The target is the thiamine biosynthesis protein ThiS from Aquabacterium.

Target sequence: MPASAGGRHPFTRQDHVMSHSDELTIHTDRGPLTLRAGSTLADAVDLVLAGTDRDPASVATAVNGGFVPRDARARHVLADGDAVLCFSPITGG

Starting nanobody (both chains are numbered sequentially): EVQLVESGGGLVQAGGSLRLSCVASGITLGSFADAWYRQPPGNERDWVATITIFGTNYADSVKGRFTVSRDNAKNTLYLQMNSLEPEDTATYYCWDMLHMIWGQGTLVTVSS

In silico complex, binder last:
Amino acid sequence: MPASAGGRHPFTRQDHVMSHSDELTIHTDRGPLTLRAGSTLADAVDLVLAGTDRDPASVATAVNGGFVPRDARARHVLADGDAVLCFSPITGG
Amino acid sequence: EVQLVESGGGLVQAGGSLRLSCVASGITLGSFADAWYRQPPGNERDWVATITIFGTNYADSVKGRFTVSRDNAKNTLYLQMNSLEPEDTATYYCWDMLHMIWGQGTLVTVSS
């Protein structure tokens, strides 16, 4: 965020000049998910799988129509509005 | 021109069934993910179901009662709704996730 030229209120505060874009929303194959700005695909996978027994290594992921391999998730920074699929490939069994 | 047009809504008694259709023009459904959402009167839009090339996902409230499917030859997404309850009353929208396009909605009213 660029520096403000002096947007200072008596603070605490109740005022903030340039502080708000803390969150983003992605659209997943299980509905929308709200994340902190700067979140990665790895973060999104953890949230999608929270409360389940599923291992992040057991799912495949795609963002905006493109596959993202497991080892790239932690450096794939998400943007507001991204479409994210998190799905389980069928394994032999 | 790109649009999604839902149809098949109407009035139905509790316990009944309806099948909704969503016909796409200007884009091809099914290359990524397509979904159904619904907006109950006076409430926020809720996710219902998603179909991808790898499978389907459902909201807990509809699982086992609703089935999403797609017919590629007709470029049409479907939602089969069985065992309808008054709480399923809503305007149903189809959503193409890749292109971020909403349909105009079709109203489903379930009376008790």

Every structure and every effect on binding described here comes from computation, not from measurement.

## Variant 1: F32Y/A33I

In the binder's CDR1, F32 packs against target N64, G65, A83 and L85, while A33 only grazes L85. With F32Y/A33I the modelled interaction gets stronger, and this variant becomes the current lead. Y32 keeps the ring packing and adds hydrogen bonds to the backbone of target A62, N64, G65 and A83, while I33 rests on L85. The new hydroxyl and the larger hydrophobic side chain could each contribute.

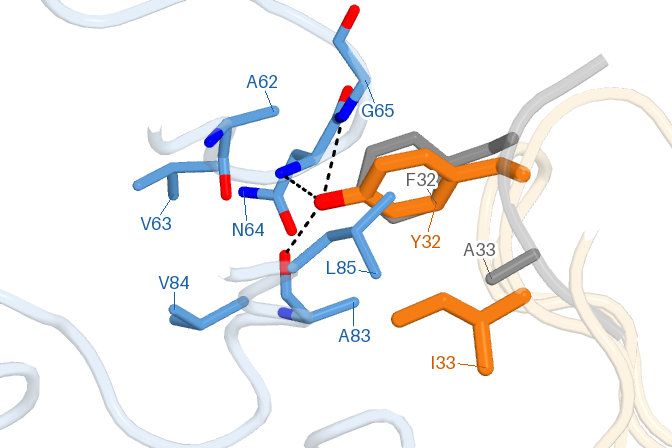
F32Y/A33I beside target A62, N64, G65, A83 and L85, with old side chains gray, new ones orange and target residues blue. Here and below, any dashes link polar atoms that lie close in one sampled model; only those that persist from model to model count as bonds in the text.

## Variant 2: Y32R/N57M

Y32R replaces the tyrosine just introduced, and N57M replaces a CDR2 asparagine that hydrogen-bonds to the backbone of target D29 and packs on D29 and R30. The pair is predicted to bind far worse than the current lead. No reliable pose emerges, so the loss of the tyrosine's and asparagine's hydrogen bonds is only a possible cause.

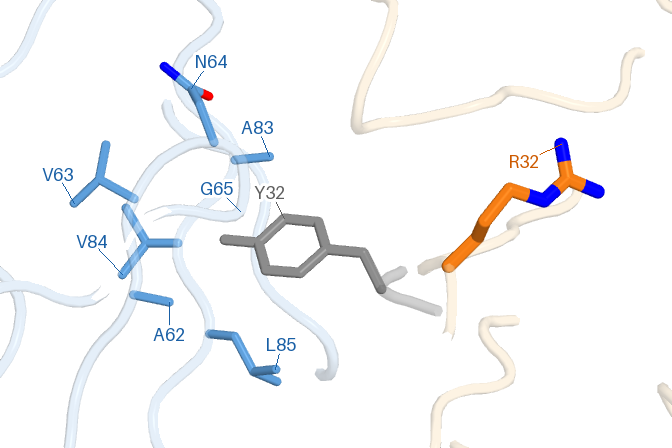
Y32R laid onto the earlier pose, near target A62, N64, G65 and A83.

## Variant 3: N57D/L98I

N57D puts an acid where the asparagine meets target D29 and R30, and L98I alters a CDR3 residue that just brushes target N64 and G65. This is a much poorer predicted binder. The model cannot place it with confidence; repulsion between the new aspartate and D29 is conceivable, but cannot be separated from the effect of L98I.

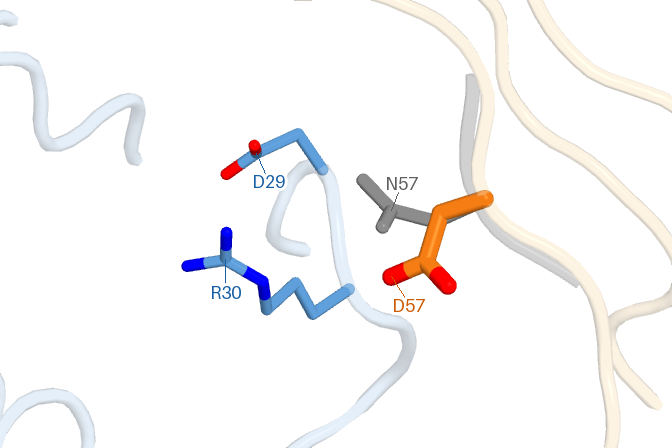
N57D laid onto the earlier pose, beside target D29 and R30.

## Variant 4: Y32S/T50L

Y32S removes the ring lying against target A62, N64, G65, A83 and L85, while T50L enlarges a CDR2 residue that packs on target D29. The variant is expected to be a far weaker binder, and its pose is uncertain. Serine may be too short to reach the tyrosine's partners in this arrangement, or leucine may suit the acidic D29 poorly.

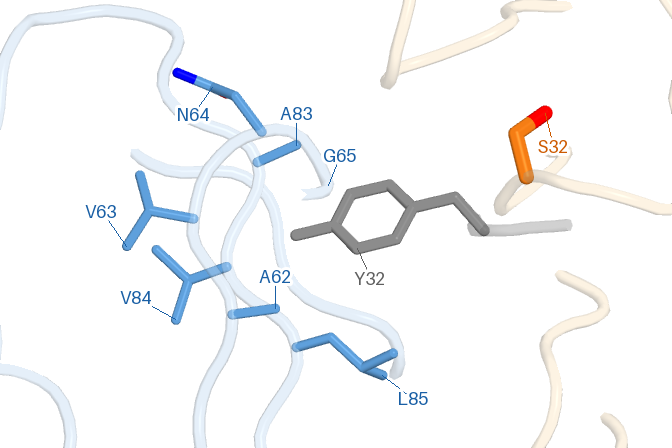
Y32S laid onto the earlier pose, near target A62, N64, G65 and A83.

## Variant 5: I33A/T52S

I33A restores the original alanine in place of the isoleucine on target L85. T52S trims a CDR2 threonine that makes only glancing contact with target D29 and L85. The result is predicted to bind more tightly and becomes the current lead.

The pose shifts. A33 and S52 both pack on D29, and S52 hydrogen-bonds to its backbone. Binder I53 gains target F87, and binder F54 gains D29 and R30, while Y32 gives up its bonds to A62 and N64. The smaller side chains probably let CDR2 settle closer around D29, though neither edit is tested alone.

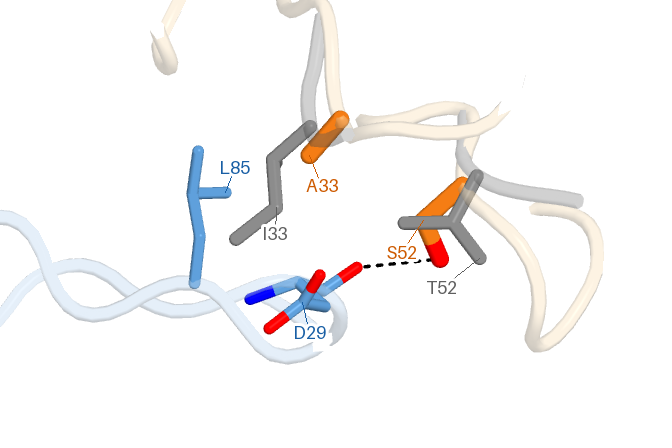
I33A/T52S beside target D29 and L85, with the old binder laid onto the new pose.

## Variant 6: I53F/L98A

Binder I53 in CDR2 packs on target F87, and L98 now sits on target L85. With I53F/L98A, the modelled interaction gets weaker. F53 keeps F87 and also reaches target R54 and S88, but A98 scarcely meets G65 and L85. The lost hydrophobic packing on L85 may outweigh whatever the ring adds.

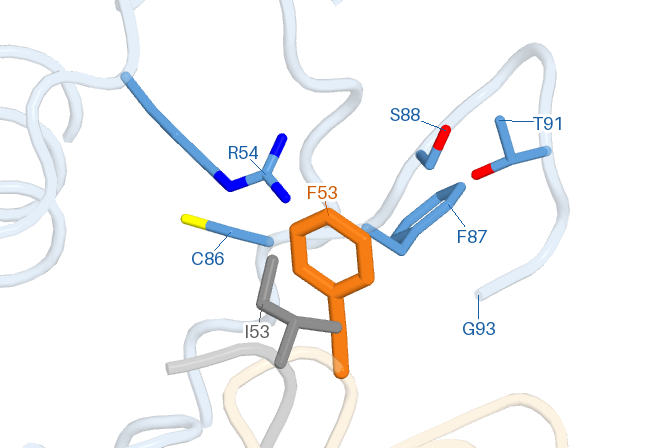
I53F beside target R54, F87 and S88.

## Variant 7: T50G/S52N

Both edits affect residues that pack on target D29, and S52 also supplies a hydrogen bond to its backbone. T50G/S52N is predicted to bind much more weakly. No dependable pose is found. Glycine removes a contacting side chain, and asparagine may be too large for the space that serine occupies.

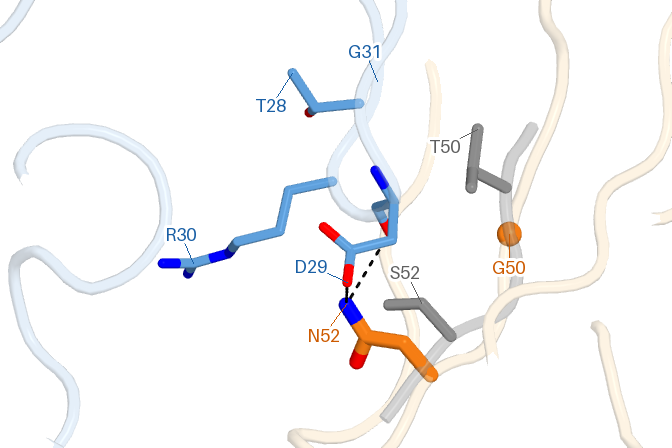
T50G/S52N beside target T28, D29, R30 and G31.

## Variant 8: I53V/N57I

I53V shortens the side chain on target F87, and N57I makes the one on target R30 hydrophobic. The outcome is a far poorer predicted binder. V53 loses F87 and only skims target R54, while I57 stays on R30. Binder L98 picks up F87, but T50 leaves D29, suggesting that CDR2 sits less snugly.

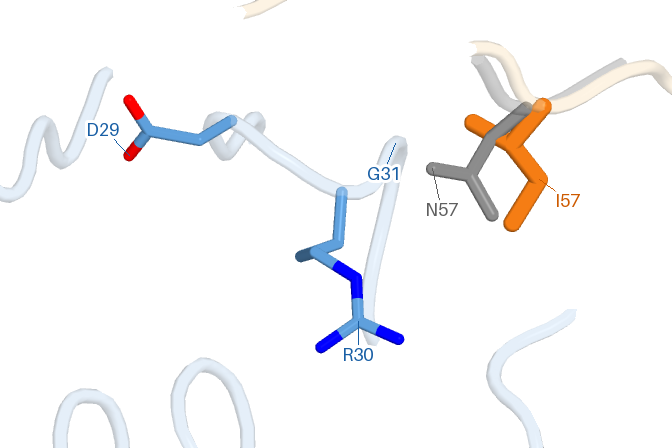
N57I beside target D29, R30 and G31.

## Variant 9: A33Y/N57E

A33Y puts a large ring where alanine touches target D29, and N57E brings a negative charge to the position on target R30. The modelled interaction gets much weaker. Yet Y33 hydrogen-bonds to D29 and the backbone of C86 and packs on both and on L85, while E57 forms a salt bridge with R30. These contacts look favorable and do not explain the loss.

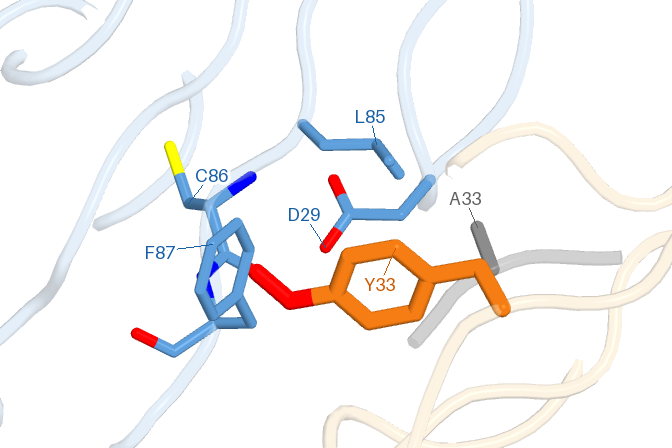
A33Y beside target D29, L85, C86 and F87.

## Variant 10: T50I/W95Y

T50I removes the hydroxyl from a residue on target D29, and W95Y shrinks a CDR3 ring that spans target F11, H27 and A83. This variant is predicted to bind far worse. I50 still touches D29, but Y95 retains only H27. The pose shifts, with Y32 regaining its bonds to A62 and N64 as A33 and S52 let go of D29. The older Y32 contacts seem a poor exchange for the fit around D29.

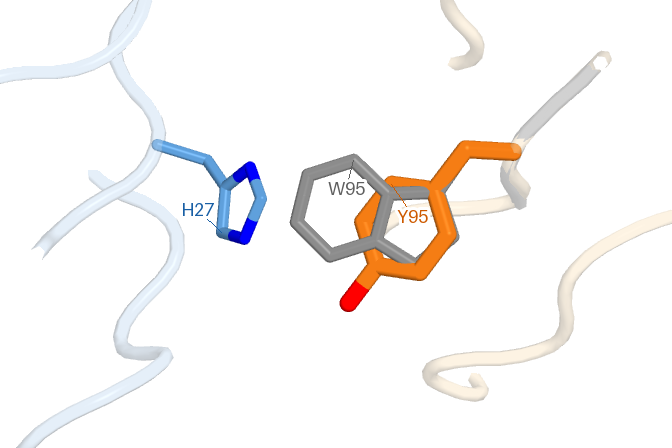
W95Y beside target H27, with the old binder laid onto the new pose.

## Variant 11: N57A/M100K

N57 lies against target R30, and M100 in CDR3 packs on target N64 and A83. N57A/M100K is predicted to bind about as well as the current lead, which stays in place. A57 still touches R30, and K100 hydrogen-bonds to the backbone of target G81. The pose is different, so this says little about whether the lead's own arrangement tolerates either edit.

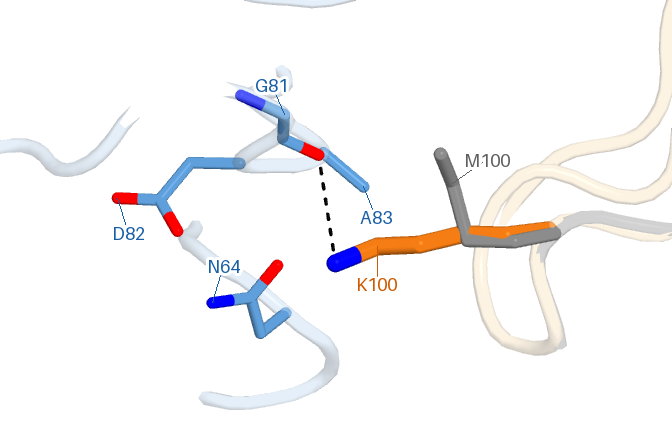
M100K near target N64, G81 and A83, with the old binder laid onto the new pose.

## Variant 12: Y32S/I53Y

In the current lead, Y32 only grazes target L85 and F87, while I53 packs on F87. Y32S/I53Y leaves the modelled interaction essentially unchanged and is not carried forward. S32 makes the same faint contacts. Y53 packs on target R54, F87 and S88 and hydrogen-bonds to R54, while A33 loses D29. Unlike in variant 4, the tyrosine at 32 probably has little left to lose, although Y53 could be masking a cost.

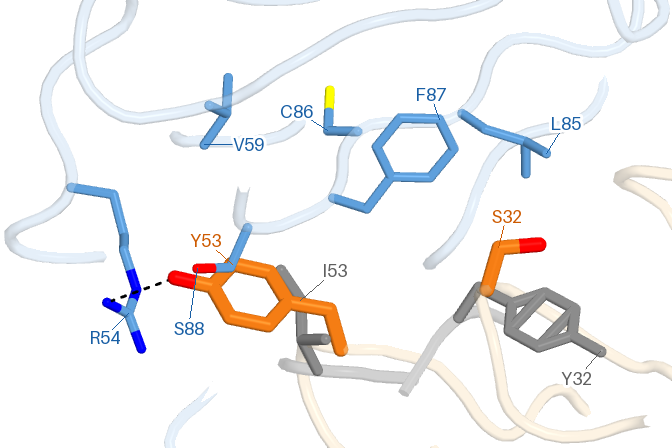
Y32S/I53Y beside target R54, L85, F87 and S88.

## Variant 13: S52T/F54Y

S52T returns threonine to the position bonded to the backbone of target D29. F54Y adds a hydroxyl to a CDR2 ring nestled among target D29, R30, V48, L49, T52, R54 and C86. The pair is expected to be a much weaker binder. In a shifted pose, binder T52 loses the hydrogen bond, Y54 leaves the pocket for F87, and A33 and I53 lose their partners. Either the extra methyl or the hydroxyl may be too much for this close fit.

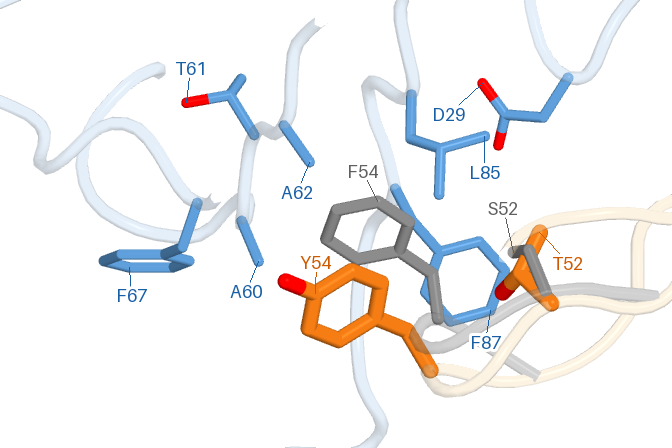
S52T/F54Y near target D29, L85 and F87, with the old binder laid onto the new pose.

## Variant 14: A33N/M97H

A33 touches target D29, and M97 in CDR3 lies across target H27, T28 and L85. A33N/M97H is predicted to bind far more weakly. The model settles on no trustworthy pose. Asparagine might crowd D29, or histidine might fit less well than the flexible, nonpolar methionine.

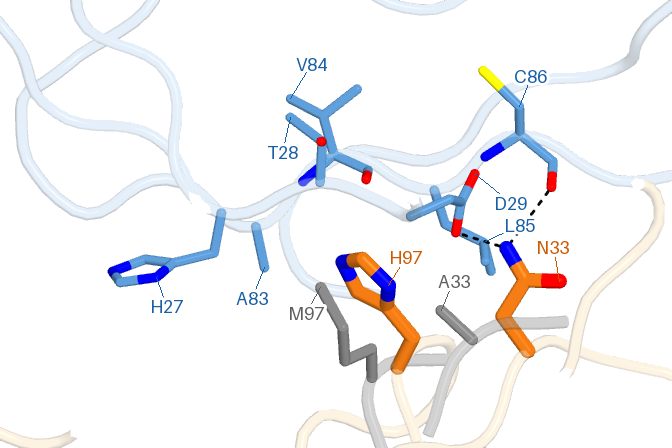
A33N/M97H beside target H27, T28, D29 and L85.

## Variant 15: S31T/W95A

S31T alters a CDR1 residue at the fringe of target F87, and W95A removes the ring on target F11, H27 and A83. Predicted binding is about level with the current lead, which is retained. Neither new residue keeps a consistent target contact, and the binder adopts a different pose. That rearrangement may hide the cost of losing the tryptophan.

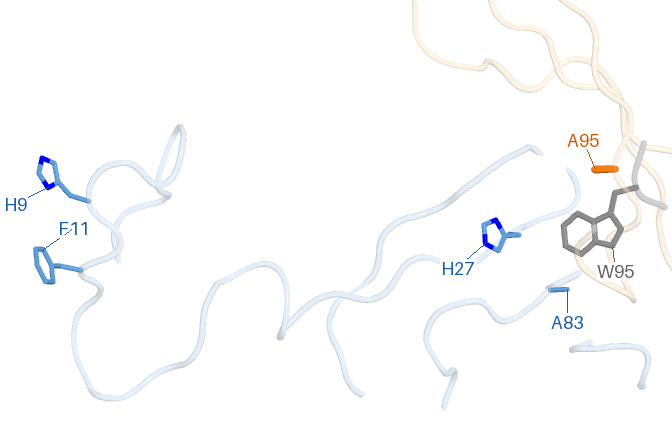
W95A near target H9, F11, H27 and A83.

## Variant 16: F54P/W95T

F54P/W95T replaces both the ring in the target's V48/L49 pocket and the ring on target F11, H27 and A83. It is a poorer predicted binder. P54 touches F87 instead, and T95 has no stable partner. The pose shifts and Y32 recovers A62 and N64, but A33 leaves D29, and the hydrogen bonds from S52 to D29 and from framework Y37 to H27 disappear. Losing aromatic packing is a likely cause.

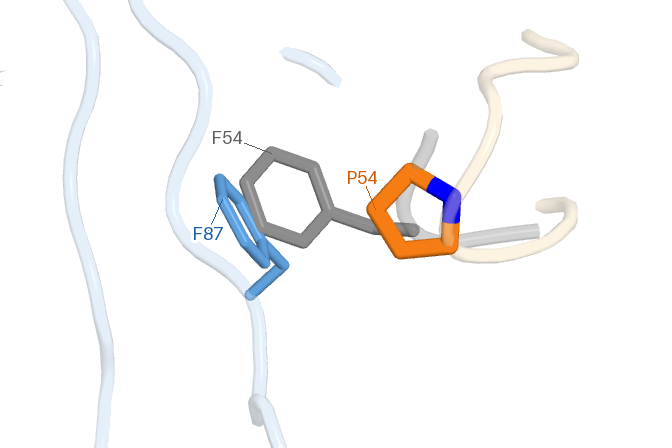
F54P beside target F87, with the old binder laid onto the new pose.

## Variant 17: S52R/F54L

S52R puts a long, charged side chain in place of the serine on target D29, and F54L swaps the pocket-filling ring for leucine. The modelled interaction gets far weaker, with no convincing pose. Although arginine complements D29 in charge, it probably lacks room here, and leucine may fill the pocket less well.

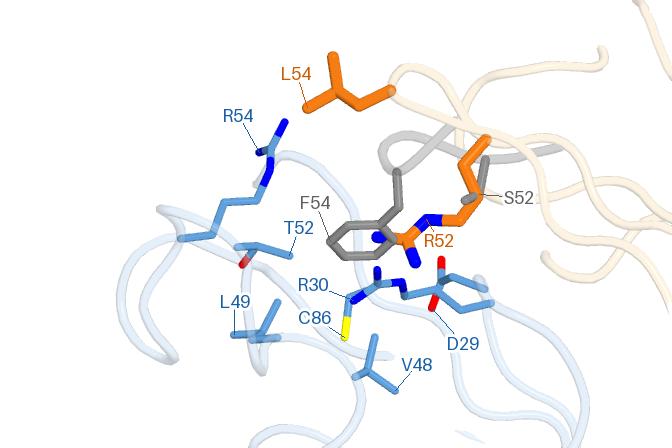
S52R/F54L laid onto the earlier pose, among target D29, R30, V48, L49, T52, R54 and C86.

## The final design

The best design overall is variant 5, which differs from the start by F32Y/T52S. It is predicted to bind far better than the starting nanobody, with moderate confidence in the modelled interface.

Final sequence: EVQLVESGGGLVQAGGSLRLSCVASGITLGSYADAWYRQPPGNERDWVATISIFGTNYADSVKGRFTVSRDNAKNTLYLQMNSLEPEDTATYYCWDMLHMIWGQGTLVTVSS

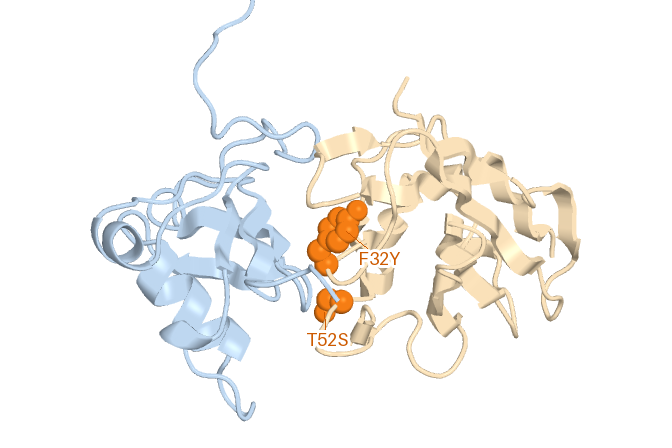
The whole final complex, with the target pale blue, the binder pale orange and the side chains changed from the start as orange spheres.

## What the predictions favor

The predictions favor a close fit around target D29, made by small residues: binder A33, T50 and S52, with the serine bonded to the backbone. Beside them, binder F54 fills the pocket that includes target V48, L49 and C86. Every variant that alters T50, S52 or F54 is predicted to bind worse, though each carries a second edit.

Around this core, the model favors sizeable, largely nonpolar side chains: I53 on target F87, M97 on H27, T28 and L85, L98 on L85, and W95 on F11, H27 and A83. The case for W95 is less firm, since one variant without it holds level in another pose. Y32 appears to matter mainly in the earlier pose. The framework also takes part, with Y37 hydrogen-bonded to target H27, E44 in a salt bridge with R13, W47 on G31 and P32, and W102 on P10 and F11, although no variant tests these.

The predictions argue against bulk at binder position 52, replacing F54, and acidic or large hydrophobic residues at 57. They also caution against trading the fit around D29 for hydrogen bonds elsewhere, since added polar contacts do not by themselves make a better predicted binder.